A leucine sits at the end of a helix in very-short-patch-repair endonuclease, just before the chain turns through a glycine into a strand. This DNA repair enzyme was the target for a series of antibody Fv variants. Every structure and every effect on binding below was computed from a predicted interface, not measured.

Target sequence: MPTIIEVCRELRQRETPAEKVLWYNLRNRKLFKHKFLRQYPIYVESAFGKKLYYILDFYCHKVRLVIEADGPIHQFKREYDKNREEVLIALGLRILRFDNLQILNETQKVLNTIKENLVV

Starting antibody: VH: EVQLVQSGAEVKKPGSSVKVSCKASGGTLDNYAISWVRQAPGQGLEWMGAIVPTFGFENYAQKFQGRVTITADESTSTAYMELSSLRSEDTAVYYCARKDLGGTYFDYWGQGTLVTVSS VL: NFMLTQPHSVSESPGKTVTISCTRSSGSISSYYVQWYQQRPGSAPTTVIYEDSKRLSGVPDRFSGSIDSSSNSASLTISGLKTEDEADYYCQSIDKTTGASVFGGGTKLTVL

Predicted complex (target, then binder):
Amino acid sequence: MPTIIEVCRELRQRETPAEKVLWYNLRNRKLFKHKFLRQYPIYVESAFGKKLYYILDFYCHKVRLVIEADGPIHQFKREYDKNREEVLIALGLRILRFDNLQILNETQKVLNTIKENLVV
Amino acid sequence: EVQLVQSGAEVKKPGSSVKVSCKASGGTLDNYAISWVRQAPGQGLEWMGAIVPTFGFENYAQKFQGRVTITADESTSTAYMELSSLRSEDTAVYYCARKDLGGTYFDYWGQGTLVTVSS
Amino acid sequence: NFMLTQPHSVSESPGKTVTISCTRSSGSISSYYVQWYQQRPGSAPTTVIYEDSKRLSGVPDRFSGSIDSSSNSASLTISGLKTEDEADYYCQSIDKTTGASVFGGGTKLTVL
Repeated sequence: MPTIIEVCRELRQRETPAEKVLWYNLRNRKLFKHKFLRQYPIYVESAFGKKLYYILDFYCHKVRLVIEADGPIHQFKREYDKNREEVLIALGLRILRFDNLQILNETQKVLNTIKENLVV
Repeated sequence: EVQLVQSGAEVKKPGSSVKVSCKASGGTLDNYAISWVRQAPGQGLEWMGAIVPTFGFENYAQKFQGRVTITADESTSTAYMELSSLRSEDTAVYYCARKDLGGTYFDYWGQGTLVTVSS
Repeated sequence: NFMLTQPHSVSESPGKTVTISCTRSSGSISSYYVQWYQQRPGSAPTTVIYEDSKRLSGVPDRFSGSIDSSSNSASLTISGLKTEDEADYYCQSIDKTTGASVFGGGTKLTVL
């Protein structure tokens, strides 16, 4: 089983154009001075010892906001995504999910939606 | 074996606050999310918010934002829900319920605490 | 934000089959897990179905859950109805943008 560090390194090497556009706009506290982290690892252990590892595309800890950029293979991971989202919601996180085409073609609209969710 | 034991019924005046406790007996709050769900007489279930004590994360339904505070004390395995600025429509049975962080459903519910708000 | 709409009440005779619907107002029902809870008068809810169609241990196999993507709904089906099945039933799913648990309005099942 690859370590969490190895998984994060591999994901960064496969960054999509949409992820690059989002990161450029989120990095260095550009959006309402909120700090975003990319490829953020989260580890969860259930009460019965089930160990769960997830990588979040972009994460703002201040407001518990996760941003996910979905590629075209989202349909093949539907059950995995449902399980993952249940865990993240149980942890008290909030999730905004955008298709890669939305990020690339409607970038300002995506950023405005994110901004609205940073004001709690 | 595991029980969520809630504090007793309360009668409150409008404008006051109530704090309901939920103690895990024979179990722990570690690695669980603890939700508060209320039910007005003859009405359905309404989720109010949750806390994950291990991480100190809490989340509130928008309807209750600003009026509800959910806390936990891991040393006593007890969660608390405080609702302020009470109105007559807050009269309800208040339940705590827990969900394993790797699960999808509430596995145990408290017995419920009736809060009556009347002049 | 979305709603889960259930019929207010349903009734049927012992031994028959009843289906309780749960329709999601926005977003695809198939993108989320649906749970079903049973609540008898004066008692806290208990789980009967989780993750769309899985029965909790101890729940009779005459209880089943399903998803219909074309009507954007989940269903709880109870066959071989018994008088002890008389209860309120709630569907539930998550709202991932707010982190909320959302319950349907509830359905009172009467066994005549």

Antibody residues are marked HC for the heavy chain or LC for the light chain, and are numbered sequentially along each. Unmarked residues belong to the target. Each variant was built on and compared with the best design so far, called the template.

## HC F55→Y / LC D95→N

The first variant added a hydroxyl to HC F55 in CDR-H2 and removed the charge of LC D95 in CDR-L3. The starting antibody had no reliable pose, so neither had assignable contacts. With both mutations in the sequence, predicted affinity was higher, and this became the template.

HC Y55 rested against L91, the leucine ending the target helix, while LC N95 grazed I89. Shedding a negative charge near a glutamate-rich helix may have helped, but the two effects could not be separated.

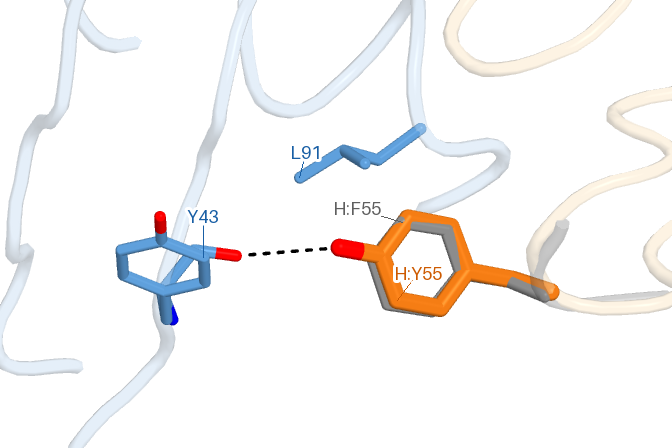
HC F55→Y beside target Y43 and L91, with the old side chain in gray, the new one in orange and the target's residues in blue. Dashes in these pictures mark polar contacts in a single prediction; a bond that most other predictions lack is treated as absent in the text.

## LC Y32→N

This mutation shrank a CDR-L1 tyrosine that only brushed K82. Applied to the template, it was predicted to benefit binding, and it was kept.

LC N32 made light contact with K82 and E85. Elsewhere, HC L101 settled against V44, and LC K96 against I89, though it also came near the like-charged R97. The gain may have come from how the whole antibody sat once the ring was gone.

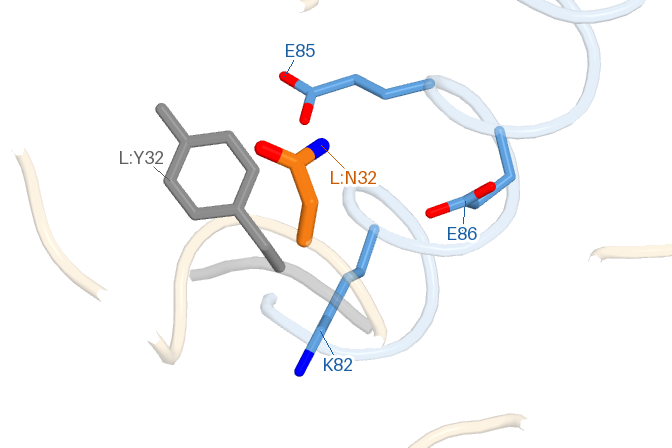
LC Y32→N with target K82, E85 and E86.

## LC K96→Y

LC K96 in CDR-L3 lay against E85 and I89, formed a salt bridge with E85 and shared a backbone hydrogen bond with I95. The computed call for tyrosine here was that binding was sharply down.

The variant could not be placed reliably, and the lysine stayed. Its pairing with E85 was probably worth more than any repulsion from R97, although the ring's bulk may also have hurt.

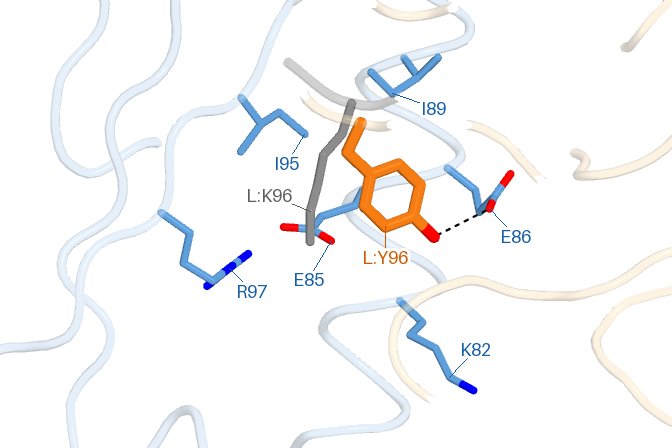
LC K96→Y with target K82, E85, E86, I89, I95 and R97.

## HC Y55→L / LC Y33→Q

Two tyrosines changed together. HC Y55 leaned on L91 and hydrogen-bonded to the Y43 backbone. LC Y33 in CDR-L1 lay across K82, N83 and E86, with a hydrogen bond to N83. Once both were replaced, expected affinity was far lower, so the template stood.

No dependable pose emerged. Tyrosine offers a flat packing surface with a polar tip, a combination neither replacement reproduces, but either loss could have caused the drop.

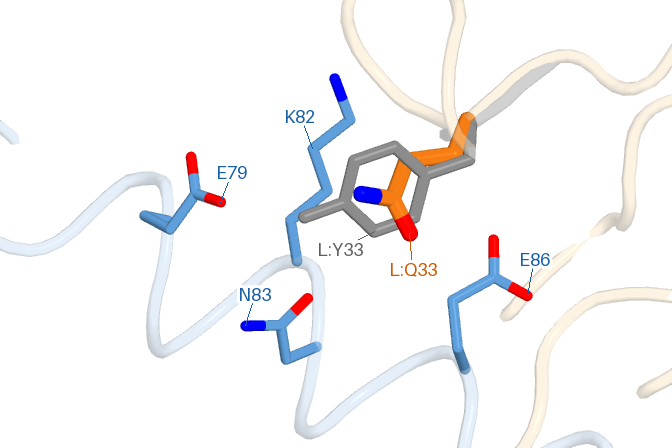
LC Y33→Q, overlaid on the template's pose, with target E79, K82, N83 and E86.

## HC K99→F

HC K99, at the start of CDR-H3, only skimmed A90. Phenylalanine here was predicted to be highly detrimental to binding and was not kept.

The antibody lost its well-defined pose, which so faint a contact does not explain. The lysine may have supported the shape of the loop.

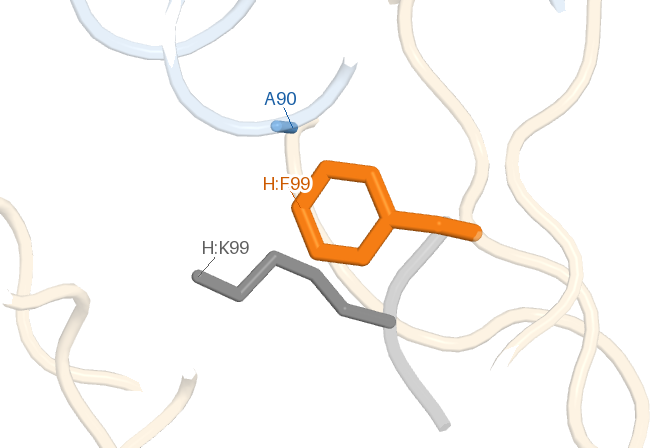
HC K99→F with target A90.

## HC V52→E

HC V52 in CDR-H2 sat against L91. For glutamate in its place, the prediction had binding steeply down, and the valine stayed.

The variant had no trustworthy placement. A carboxylate pressed against leucine gives up water without gaining a charged partner, a likely reason for the penalty.

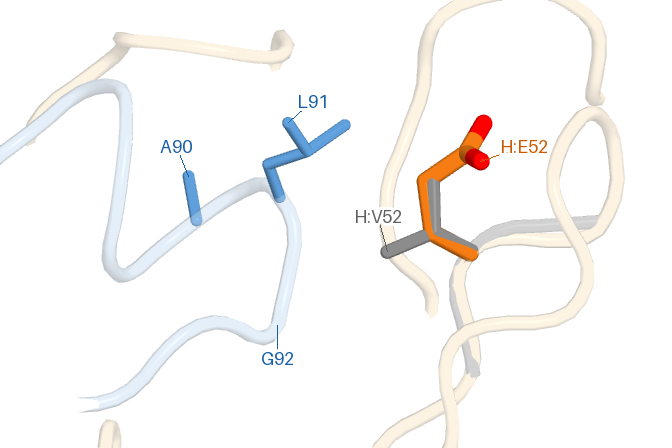
HC V52→E, overlaid on the template's pose, with target A90, L91 and G92.

## LC T97→S

This mutation trimmed a methyl from LC T97 in CDR-L3, which touched L96 and hydrogen-bonded through its backbone to R94. With serine in the sequence, modelled affinity was about unchanged, and the template kept its threonine.

LC S97 made only glancing contacts with R94, I95, L96 and N117. The threonine's closer fit apparently contributed little.

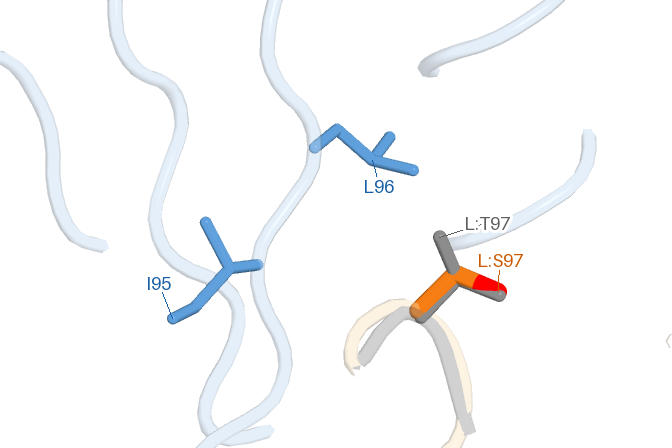
LC T97→S with target I95 and L96.

## HC F57→K

HC F57 in CDR-H2 nestled against H61, R64, L91 and L93. Changing it to lysine was predicted to harm binding severely, and the mutation was set aside.

No convincing pose remained. The lysine would have brought a positive charge close to R64 and two leucines, plausibly a poor match for all of them.

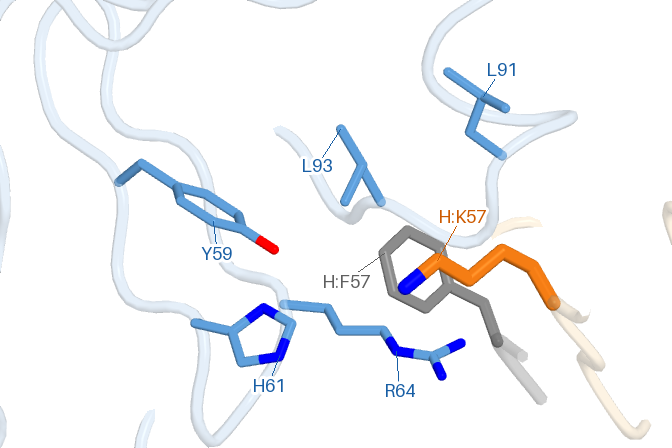
HC F57→K with target Y59, H61, R64, L91 and L93.

## LC G99→A

LC G99 in CDR-L3 had only faint contact with I89, L93 and R94. The computed call for alanine was that binding was up, and this became the template.

LC A99 fitted against I89, G92 and R94. HC Y55 traded its packing against L91 for V44, HC N59 met G92, and HC F57 let go of H61 and R64. The methyl may have filled a small gap or steadied the loop, though the heavy chain's shift could also have contributed.

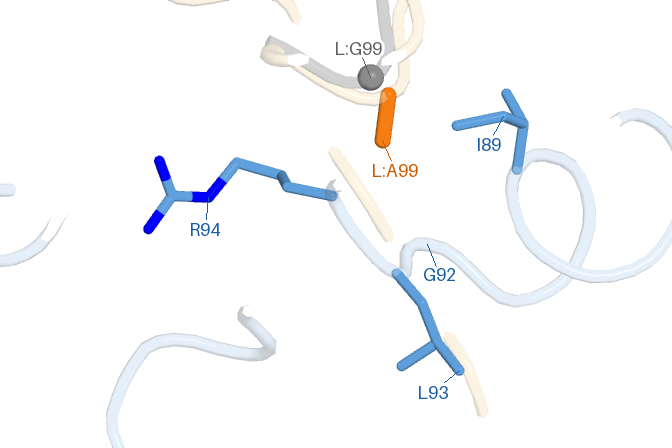
LC G99→A with target I89, G92, L93 and R94.

## HC F57→T / LC T98→Q

By now HC F57 rested only on L91, while LC T98 in CDR-L3 brushed R94. Applied together, the two mutations were predicted to benefit binding, and both were carried forward.

HC T57 hydrogen-bonded to the L91 backbone, and LC Q98 still only brushed R94. HC N31 gained a hydrogen bond to the E45 backbone, and HC Y55 regained L91. The contacts hint that the threonine mattered more, but no variant isolated it. The ring at HC 57 appeared dispensable, suggesting that lysine had suffered from its charge or length.

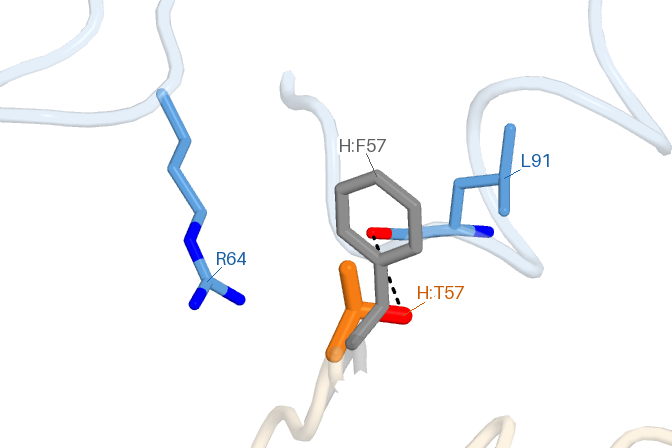
HC F57→T with target R64 and L91.

## HC A33→L

HC A33 in CDR-H1 just reached A90. Once leucine was in its place, predicted affinity was essentially the same, so the alanine stayed.

HC L33 made fuller contact with A90. There seemed to be room for a larger side chain, but little reward for filling it.

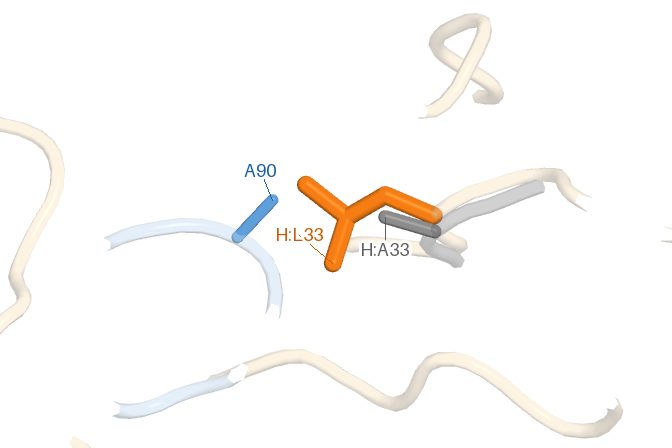
HC A33→L with target A90.

## HC N31→I

HC N31 in CDR-H1 lay along E45, S46 and A47 and hydrogen-bonded to the E45 backbone. Isoleucine here was predicted to be detrimental to binding and was not adopted.

HC I31 kept only the A47 contact. A hydrocarbon side chain cannot replace an amide's hydrogen bond, which probably accounted for part of the loss.

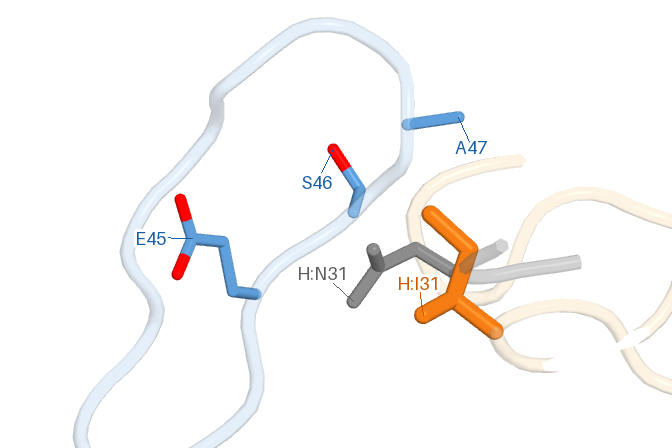
HC N31→I with target E45, S46 and A47.

## HC G103→A

HC G103 in CDR-H3 lightly touched E86. For alanine, the modelled call was that binding was roughly flat, and the template stood.

HC A103 had no consistent contact with the target. Unlike the methyl added at LC 99, this one apparently found nothing to lean on.

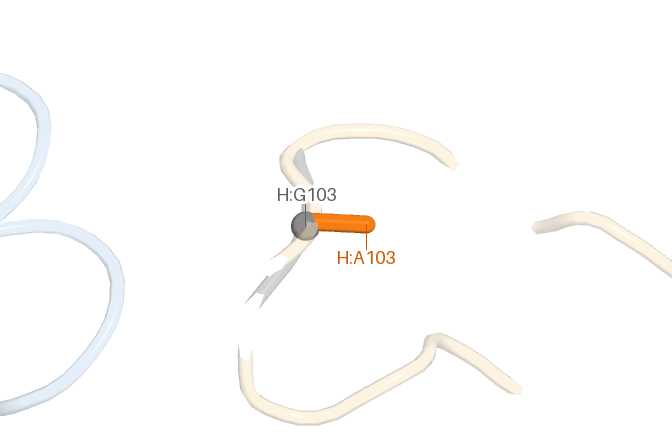
HC G103→A, with no target residue near enough to be drawn.

## HC L101→W / LC Y33→E

HC L101 in CDR-H3 sat among V44, V87 and L91, while LC Y33 covered K82, N83 and E86 and hydrogen-bonded to N83. With both mutations in place, expected affinity was far lower, and neither was kept.

The pose became uncertain. Tryptophan may have been too large for the hydrophobic patch, and glutamate would have swapped ring packing for a negative charge beside E86. Either or both could have been responsible.

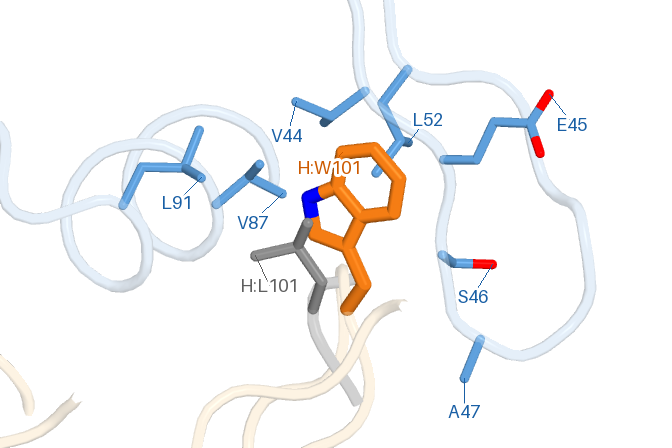
HC L101→W, overlaid on the template's pose, with target V44, E45, S46, A47, L52, V87 and L91.

## The resulting design

The best design combined HC F55→Y / F57→T with LC Y32→N / D95→N / T98→Q / G99→A. Its predicted binding was far better than that of the starting antibody, and its interface was modelled with confidence.

Final antibody: VH: EVQLVQSGAEVKKPGSSVKVSCKASGGTLDNYAISWVRQAPGQGLEWMGAIVPTYGTENYAQKFQGRVTITADESTSTAYMELSSLRSEDTAVYYCARKDLGGTYFDYWGQGTLVTVSS VL: NFMLTQPHSVSESPGKTVTISCTRSSGSISSNYVQWYQQRPGSAPTTVIYEDSKRLSGVPDRFSGSIDSSSNSASLTISGLKTEDEADYYCQSINKTQAASVFGGGTKLTVL

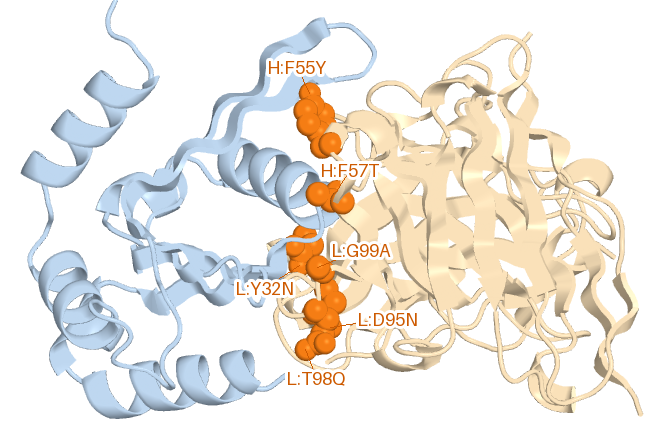
The whole final complex, with the target in pale blue, the antibody in pale orange and side chains that differ from the start as orange spheres.

Against this target, the predictions favored hydrophobic cover for V44, V87 and L91, supplied by leucine at HC 101 and tyrosine at HC 55, with valine retained at HC 52. Around that patch they favored neutral hydrogen bonds to the target's backbone: HC N31 and HC Y55 to E45, and HC T57 to L91.

Along the helix, the favored design laid a tyrosine at LC 33 across K82, N83 and E86, and tucked a small alanine at LC 99 against I89. It also matched charges, pairing LC K96 with E85 and LC D52, which was never varied, with K82.

Extra bulk at HC 33 or HC 103 brought no predicted gain. The changes to avoid were glutamate at HC 52, lysine at HC 57, isoleucine at HC 31, and aromatic replacements for LC K96 or HC K99. Replacing LC Y33 or HC L101, or putting leucine at HC 55, also looked risky, though those mutations were only modelled in pairs.